Editing a nanobody against the transcriptional activator HlyU

Target, HlyU from a Phyllobacteriaceae bacterium (possibly a single domain): MSFLKKLFGLGGAAAPADEPAAETRDYKGYVIAAAPLREGAQWRLAGSVSRETDKGRQEHRFIRADVFADRADAIRFAFMKGERLVDELGENVFL

Starting nanobody: QVQLQESGGGLVQAGGSLRLSCAASGNTFSLLLMGWYRQAPGKEREFVAAISWQGRTGYADSVKGRFTISRDNAKNTVYLQMNSLKPEDTAVYYCASINADYWGQGTQVTVSS

Co-folded model of the target and the binder:
Amino acid sequence: MSFLKKLFGLGGAAAPADEPAAETRDYKGYVIAAAPLREGAQWRLAGSVSRETDKGRQEHRFIRADVFADRADAIRFAFMKGERLVDELGENVFL
Amino acid sequence: QVQLQESGGGLVQAGGSLRLSCAASGNTFSLLLMGWYRQAPGKEREFVAAISWQGRTGYADSVKGRFTISRDNAKNTVYLQMNSLKPEDTAVYYCASINADYWGQGTQVTVSS
């Protein structure tokens, strides 16, 4: 389950030296994280939408087939995907 | 790779019913959150309904109480039961893997007044 360990730092082991921290953006009361996954010389589009509530943290993780040579492009499209999920689904993204 | 095939669309009179089916295949992650969207001519695509692998469901306000999403995980099939159809429900309906952002080709639903 390397995606979840990389995205949120789960597992606590020594991190791979080349795994950058996730970037986040606040959007309409949700937090969108852009956390592309390194796959050789490419970056796979991945991230999450989350929200804190008084009953705990809710989270939706996404990973797409798209890969990018430039990490900045993967980041940009991950934010676009997260924002579109919020606009279209709102709380239903957490089912 | 995700593959989604919709069926069950057609022409129906207002007040009628239709049931859409989506035959799905893909990795486990891509099938965890499935949904239906629709797009009418000249309008933006809109969310209709979603269902998690565990059967939790959610609906857009415009269809709540009239549409029911369900799934059969043994058959990897997702359904949309559409009751009390209105002309404003006329659209192409798309099955989607929400986690993987994959979409079927769509099925036309036309509700005549």
């Amino acid at each position: 389950m390397s995606f979840l360990k990389k995205l949120f730092g789960l597992g606590g082991a020594a991190a791979p030296a080349d795994e950058p921290a996730a970037e986040t953006r606040d959007y309409k009361g949700y937090v969108i994280a852009a956390a592309p996954l390194r796959e050789g010389a490419q970056w796979r589009l991945a991230g999450s939408v989350s929200r804190e509530t008084d009953k705990g943290r809710q989270e939706h993780r996404f990973i797409r087939a798209d890969v990018f040579a430039d990490r900045a492009d993967a980041i940009r499209f991950a934010f676009m995907k997260g924002e579109r999920l919020v606009d279209e689904l709102g709380e239903n993204v957490f089912l | 790779q995700v593959q989604l095939q919709e069926s069950g669309g057609g022409l129906v009179q207002a007040g009628g019913s239709l049931r859409l089916s989506c035959a799905a295949s893909g990795n486990t992650f891509s099938l965890l959150l499935m949904g239906w969207y629709r797009q009418a001519p000249g309008k933006e695509r809109e969310f209709v309904a979603a269902i998690s692998w565990q059967g939790r469901t959610g609906y857009a306000d415009s269809v709540k109480g009239r549409f029911t999403i369900s799934r059969d995980n043994a058959k990897n099939t997702v359904y949309l039961q559409m009751n009390s159809l209105k002309p404003e429900d006329t659209a192409v309906y798309y099955c989607a893997s929400i986690n993987a952002d994959y979409w079927g080709q769509g099925t036309q639903v036309t509700v005549s007044s």

The target site comprised a strand (His60 to Ile63), the adjoining Arg64, a helical surface between Lys81 and Val93, and the terminal Leu95. The nanobody's Phe29 lay against the strand, and its Asp101 paired with target Arg64 and Lys81. Its framework residues Tyr37, Arg45 and Phe47 met the surface around target Glu88, while its Leu33, Ser52 and Arg56 gathered at target Leu95.

Residues are numbered sequentially along each chain, not by an antibody scheme. All structures and binding effects were computed rather than measured.

1. The edit A100S, in CDR3, improved predicted binding. Binder Ala100 had only grazed target Ile63 and Arg64, whereas serine formed a hydrogen bond to the Ile63 backbone. This small polar side chain probably helped fasten the loop to the strand, although binder Tyr37 lost its contact with target Leu89. The variant became the running best.

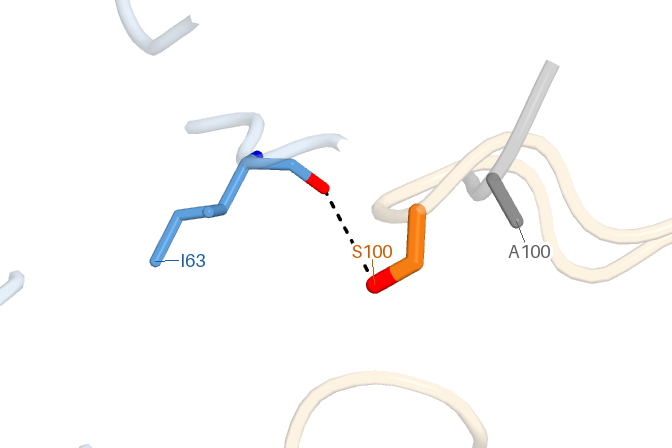
A100S, with the old side chain in gray, the new one in orange and target Ile63 in blue. Here and below, any dashes link polar atoms that lie close in one sampled model; a bond that most other predictions lack is treated as absent in the text.

2. With N99W, predicted binding was greatly reduced. Binder Asn99 had shared a backbone-to-backbone hydrogen bond with target Ile63. Tryptophan lost that bond, despite hydrogen bonding to target His60 and packing against the strand, Leu85 and Val93. The bulky ring may have gained its contacts at the expense of main-chain pairing.

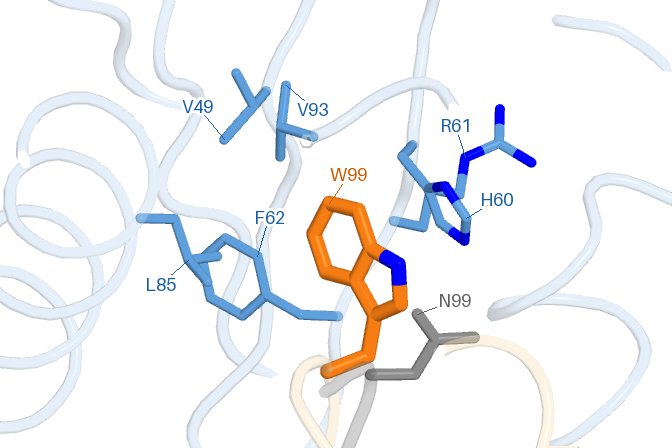
N99W among target His60, Arg61, Phe62, Leu85 and Val93.

3. Combining F29L and D101Y sharply reduced predicted binding. Leucine gave up the binder's packing against target Arg61, Phe62 and Ile63. Tyrosine still lay against target Arg64 and Lys81 but, being neutral, could not replace the aspartate's salt bridges. Either loss could have contributed.

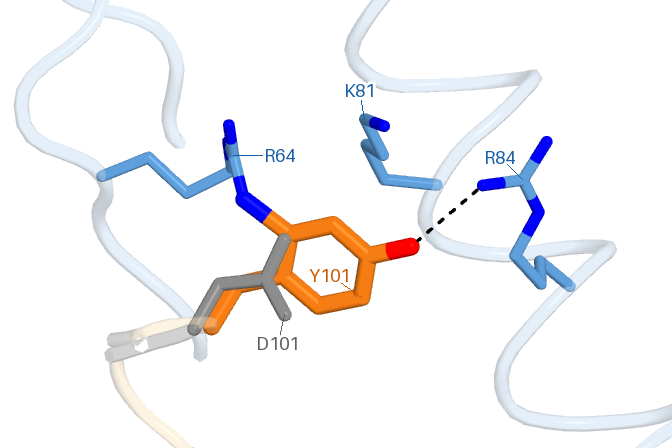
D101Y beside target Arg64, Lys81 and Arg84.

4. N27L, T57I and G58D together greatly reduced predicted binding. Binder Asn27 had made no lasting contact, while Thr57 and Gly58 had skimmed target Leu95. The variant could not be placed reliably on the target, so contacts did not explain the loss.

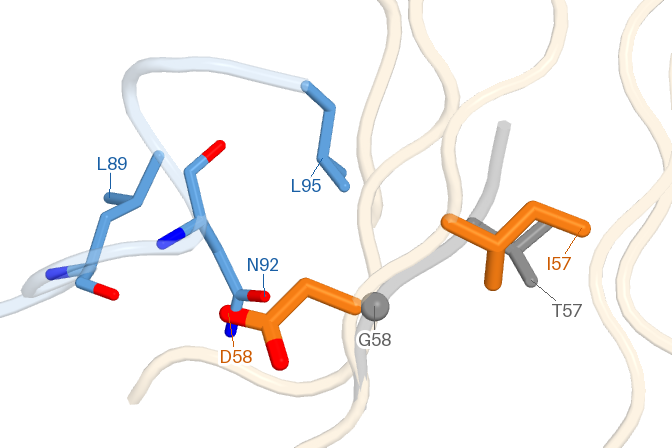
G58D and T57I overlaid on the earlier pose, near target Leu89, Asn92 and Leu95.

5. The pair F29D and R56Y improved predicted binding. Binder Asp29 abandoned the strand, and Tyr56 packed against target Leu95 without the arginine's hydrogen bond to its backbone. Elsewhere, binder Leu33 gained contact with target Val93, and binder Tyr37 with target Glu88 and Leu89, suggesting a better fit on the helical surface. Both edits joined Ser100 in the running best.

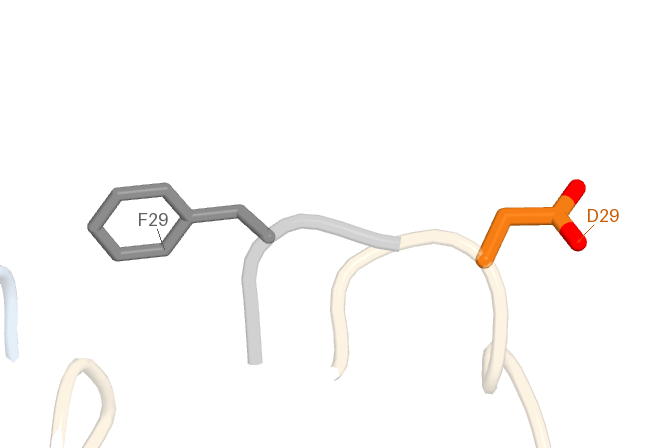
F29D, with the old binder overlaid on the new pose and no target residue near enough to draw.

6. The reversion D29F reduced predicted binding. Phenylalanine again covered target Arg61, Phe62 and Ile63, but binder Phe47 lost target Glu88, and binder Asn99 traded its hydrogen bond to the target Arg61 backbone for one to His60. With Tyr56 present, aspartate was therefore preferred, perhaps because the ring's packing disturbed contacts elsewhere.

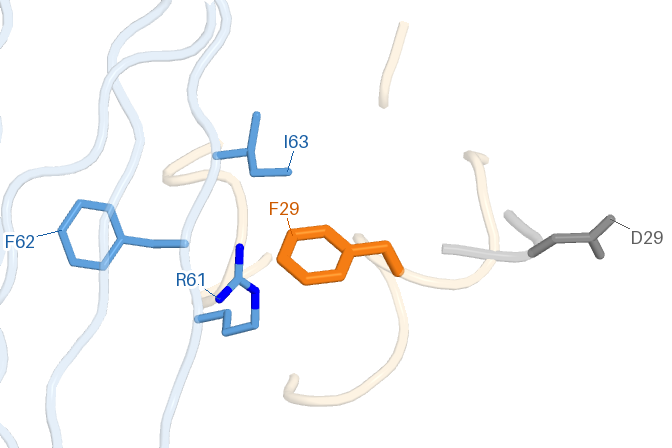
D29F beside target Arg61, Phe62 and Ile63, with the old binder overlaid on the new pose.

7. After N99Y and D101K, predicted binding was much reduced, and no dependable pose emerged. Binder Asn99 had hydrogen bonded to the strand, and Asp101 had paired with target Arg64 and Lys81. Repulsion between the new lysine and those positive residues was plausible, though the tyrosine may also have interfered.

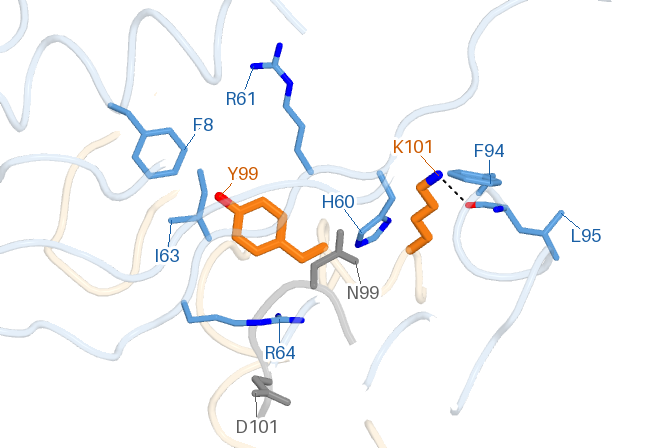
N99Y and D101K with target His60, Arg61, Ile63 and Arg64.

8. Y59R, S100N and D101Y strongly reduced predicted binding. Binder positions 59 and 100 made only marginal contacts before and after. The clearest change was that Tyr101 again met target Arg64 and Lys81 without salt bridges, suggesting that packing could not substitute for charge.

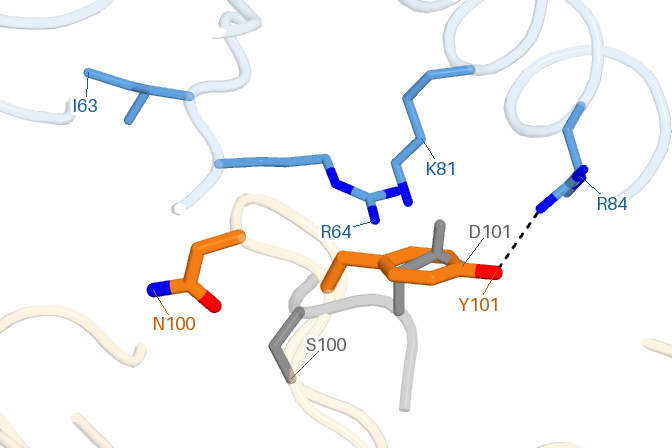
D101Y and S100N near target Ile63, Arg64, Lys81 and Arg84.

9. G58S alone greatly reduced predicted binding. Binder Gly58 had lightly touched target Asn92 and Leu95, and with serine the pose became uncertain. Glycine may have mattered because it takes little room or permits backbone angles that other residues resist.

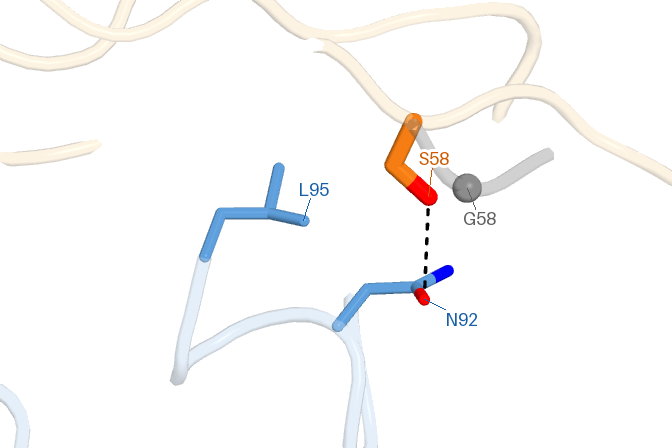
G58S beside target Asn92 and Leu95.

10. When G58R was paired with D101S, predicted binding was severely reduced. The edits put a long side chain near target Leu95 and removed the negative charge facing target Arg64 and Lys81. No reliable complex was obtained, and their effects could not be separated.

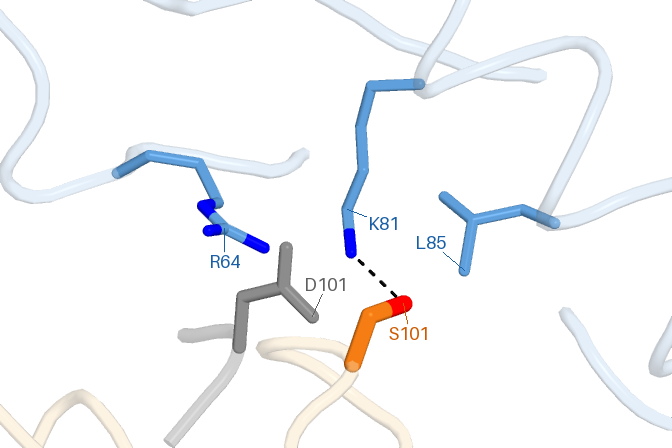
D101S with target Arg64, Lys81 and Leu85.

11. L33N with N99M greatly reduced predicted binding and left the pose unresolved. Binder Leu33 had rested against target His60, Val93 and Leu95, a largely nonpolar patch that probably suited asparagine poorly. Methionine meanwhile removed the binder's hydrogen-bonding amide beside the strand.

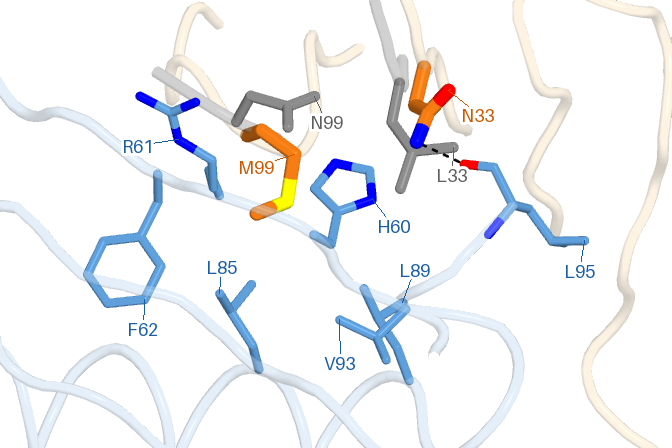
N99M and L33N near target His60, Arg61, Val93 and Leu95.

12. A50Y, N99K and S100G brought a large reduction in predicted binding. They added bulk near target Leu95, lengthened the side chain facing the strand and removed the serine gained in step 1. Without a trustworthy pose, the cause remained unclear.

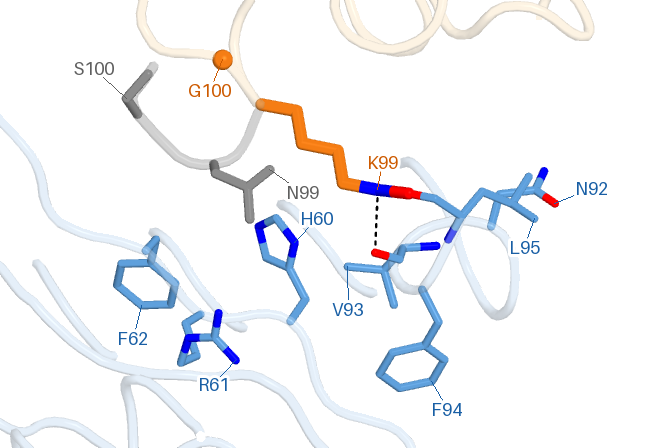
N99K and S100G with target His60 to Phe62 and Asn92 to Leu95.

13. With L33P and S100F, predicted binding was sharply reduced, and the binder's placement was uncertain. Proline replaced the leucine that had covered target Val93 and Leu95 and may have distorted the backbone. Phenylalanine may have been too large for the serine's place beside target Ile63.

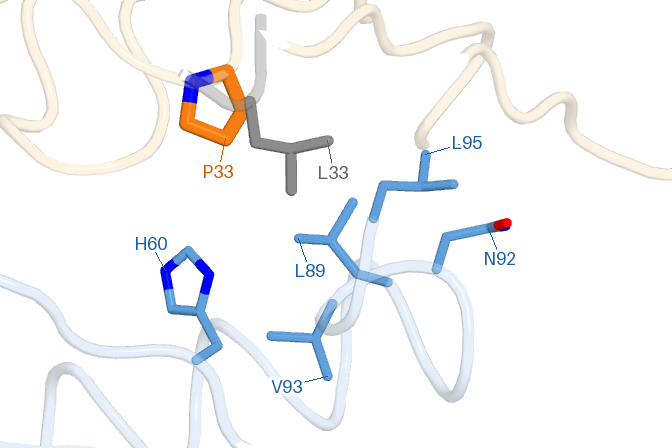
L33P near target His60, Leu89, Val93 and Leu95.

14. L32N, L33K and N99L greatly reduced predicted binding. Binder position 32 stayed out of steady contact. Lys33 hydrogen bonded to target His60 and the Val93 backbone, but brought a charge to a largely nonpolar patch. Binder Leu99 touched target His60 without bonding to the Arg61 or Ile63 backbone, which probably loosened the hold on the strand.

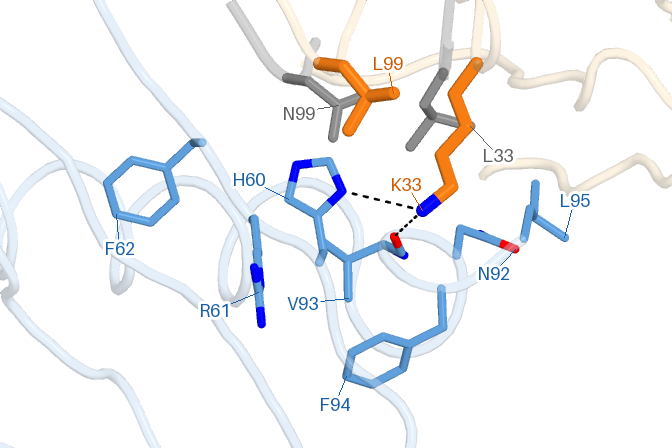
L33K and N99L with target His60, Arg61, Val93 and Leu95.

15. G58A and I98V left predicted binding much reduced. Binder Ala58 packed against target Asn92 and Leu95, but the shorter Val98 scarcely reached target Leu89, where isoleucine had packed. Binder Tyr37 and Phe47 also lost target Leu89 and Asn92, respectively. Adding one carbon and removing another apparently sufficed to unsettle the framework contacts.

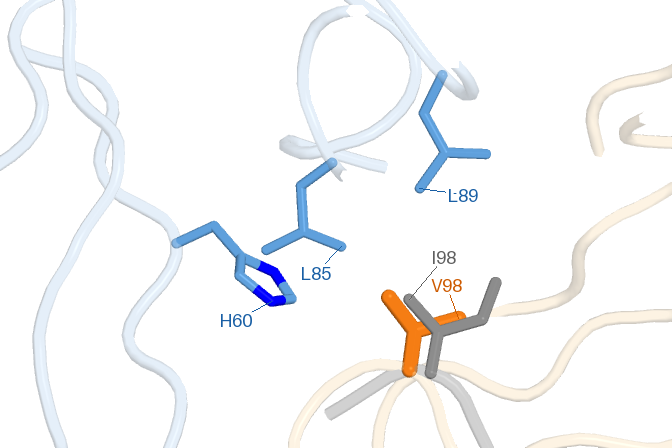
I98V beside target His60, Leu85 and Leu89.

16. The single edit G58M strongly reduced predicted binding, with no credible pose. As in step 9, a side chain was poorly tolerated where glycine had approached target Asn92 and Leu95. Since polar and nonpolar replacements fared alike, space or backbone geometry seemed the likelier constraint.

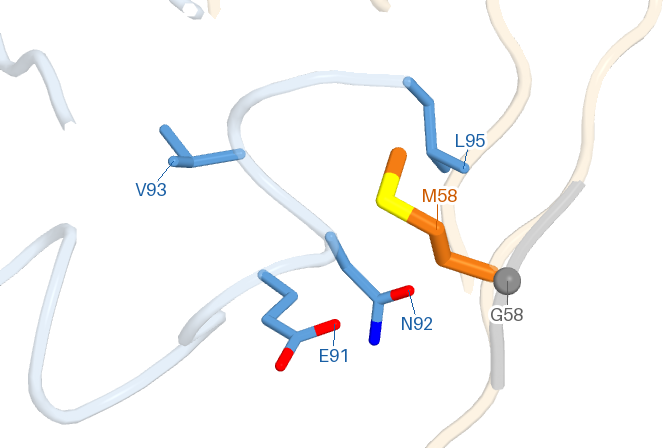
G58M overlaid on the earlier pose, near target Glu91, Asn92, Val93 and Leu95.

17. Y56I and N99G reduced predicted binding. Isoleucine only brushed target Leu95, where tyrosine had packed, and glycine lost the hydrogen bonds to target Arg61 and Ile63. Glycine can make backbone bonds, so added loop flexibility may have played a part.

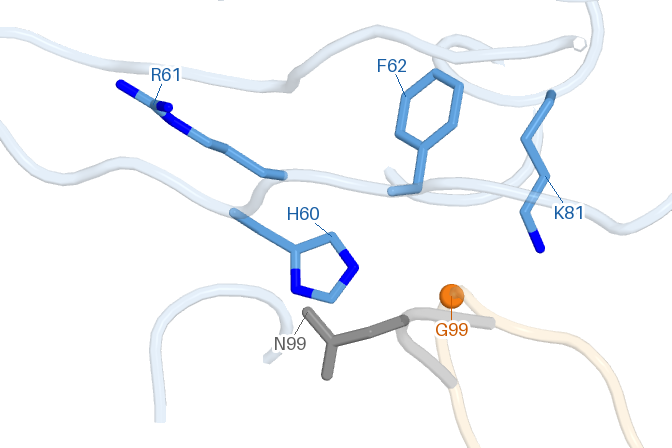
N99G with target His60, Arg61, Phe62 and Lys81.

18. Following L33R, Y56V and I98V, predicted binding was greatly reduced. The replaced binder residues had together covered target Leu89, Val93 and Leu95. A charge and two smaller side chains probably matched that hydrophobic surface poorly, although the new pose was too uncertain to show this.

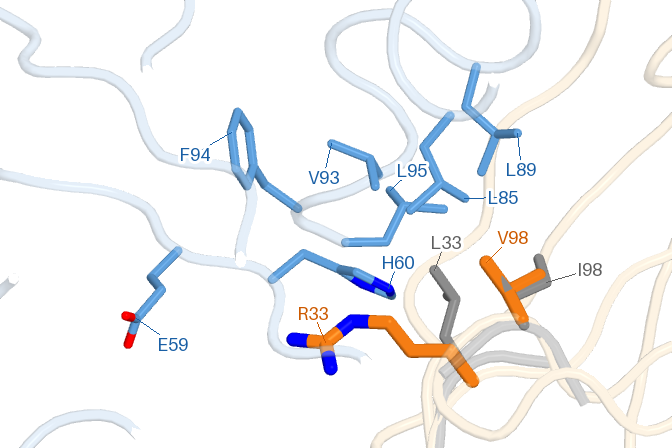
L33R and I98V overlaid on the earlier pose, near target His60, Leu89, Val93 and Leu95.

19. D29F, Y56N and N99K together improved predicted binding. Binder Phe29 packed against target Phe62 and Ile63, Lys99 kept the hydrogen bonds to the target Arg61 and Ile63 backbones, and binder Ser100 regained its bond to Ile63. These strand contacts may have outweighed binder Asn56's faint contact with target Leu95 and binder Leu33's loss of target Val93. D29F and N99K had appeared in poorer variants in steps 6 and 12, so no single edit could be credited. All three were kept.

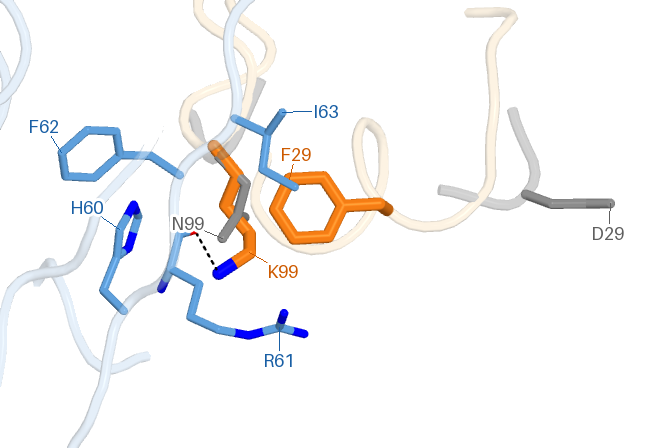
N99K and D29F along target His60, Arg61, Phe62 and Ile63.

Step 19 gave the best design overall. It differed from the start by R56N, N99K and A100S, and had greatly improved predicted binding and a confidently modelled interface.

Final nanobody: QVQLQESGGGLVQAGGSLRLSCAASGNTFSLLLMGWYRQAPGKEREFVAAISWQGNTGYADSVKGRFTISRDNAKNTVYLQMNSLKPEDTAVYYCASIKSDYWGQGTQVTVSS

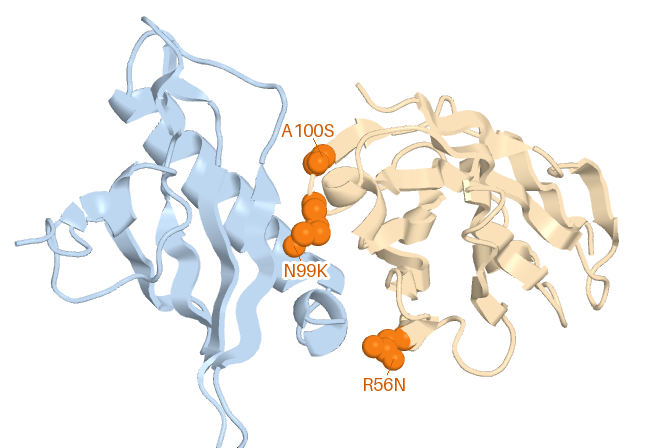
The final complex, with the target pale blue, the binder pale orange and the side chains changed from the start as orange spheres.

The predictions favored a binder whose CDR3 hydrogen bonded to the target backbone at Arg61 and Ile63. This called for a small hydroxyl side chain, serine, at binder position 100 and for asparagine or, in a suitable combination, lysine at 99. Beside them, the binder's negative Asp101 matched target Arg64 and Lys81. Binder Leu33 and Ile98 supplied hydrophobic packing against target Leu95 and Leu89, supported by the framework's aromatic Tyr37 and Phe47 and its Arg45 salt bridge to target Glu88. Binder positions 29 and 56 accepted different chemistries and were best judged in combination.

The clearest things to avoid were replacing binder Gly58 and placing tryptophan at 99. The predictions also disfavored other hydrophobic residues or glycine at 99, loss of the negative charge at 101, polar residues or proline at 33, and a shorter side chain at 98, although these were tested only alongside other edits.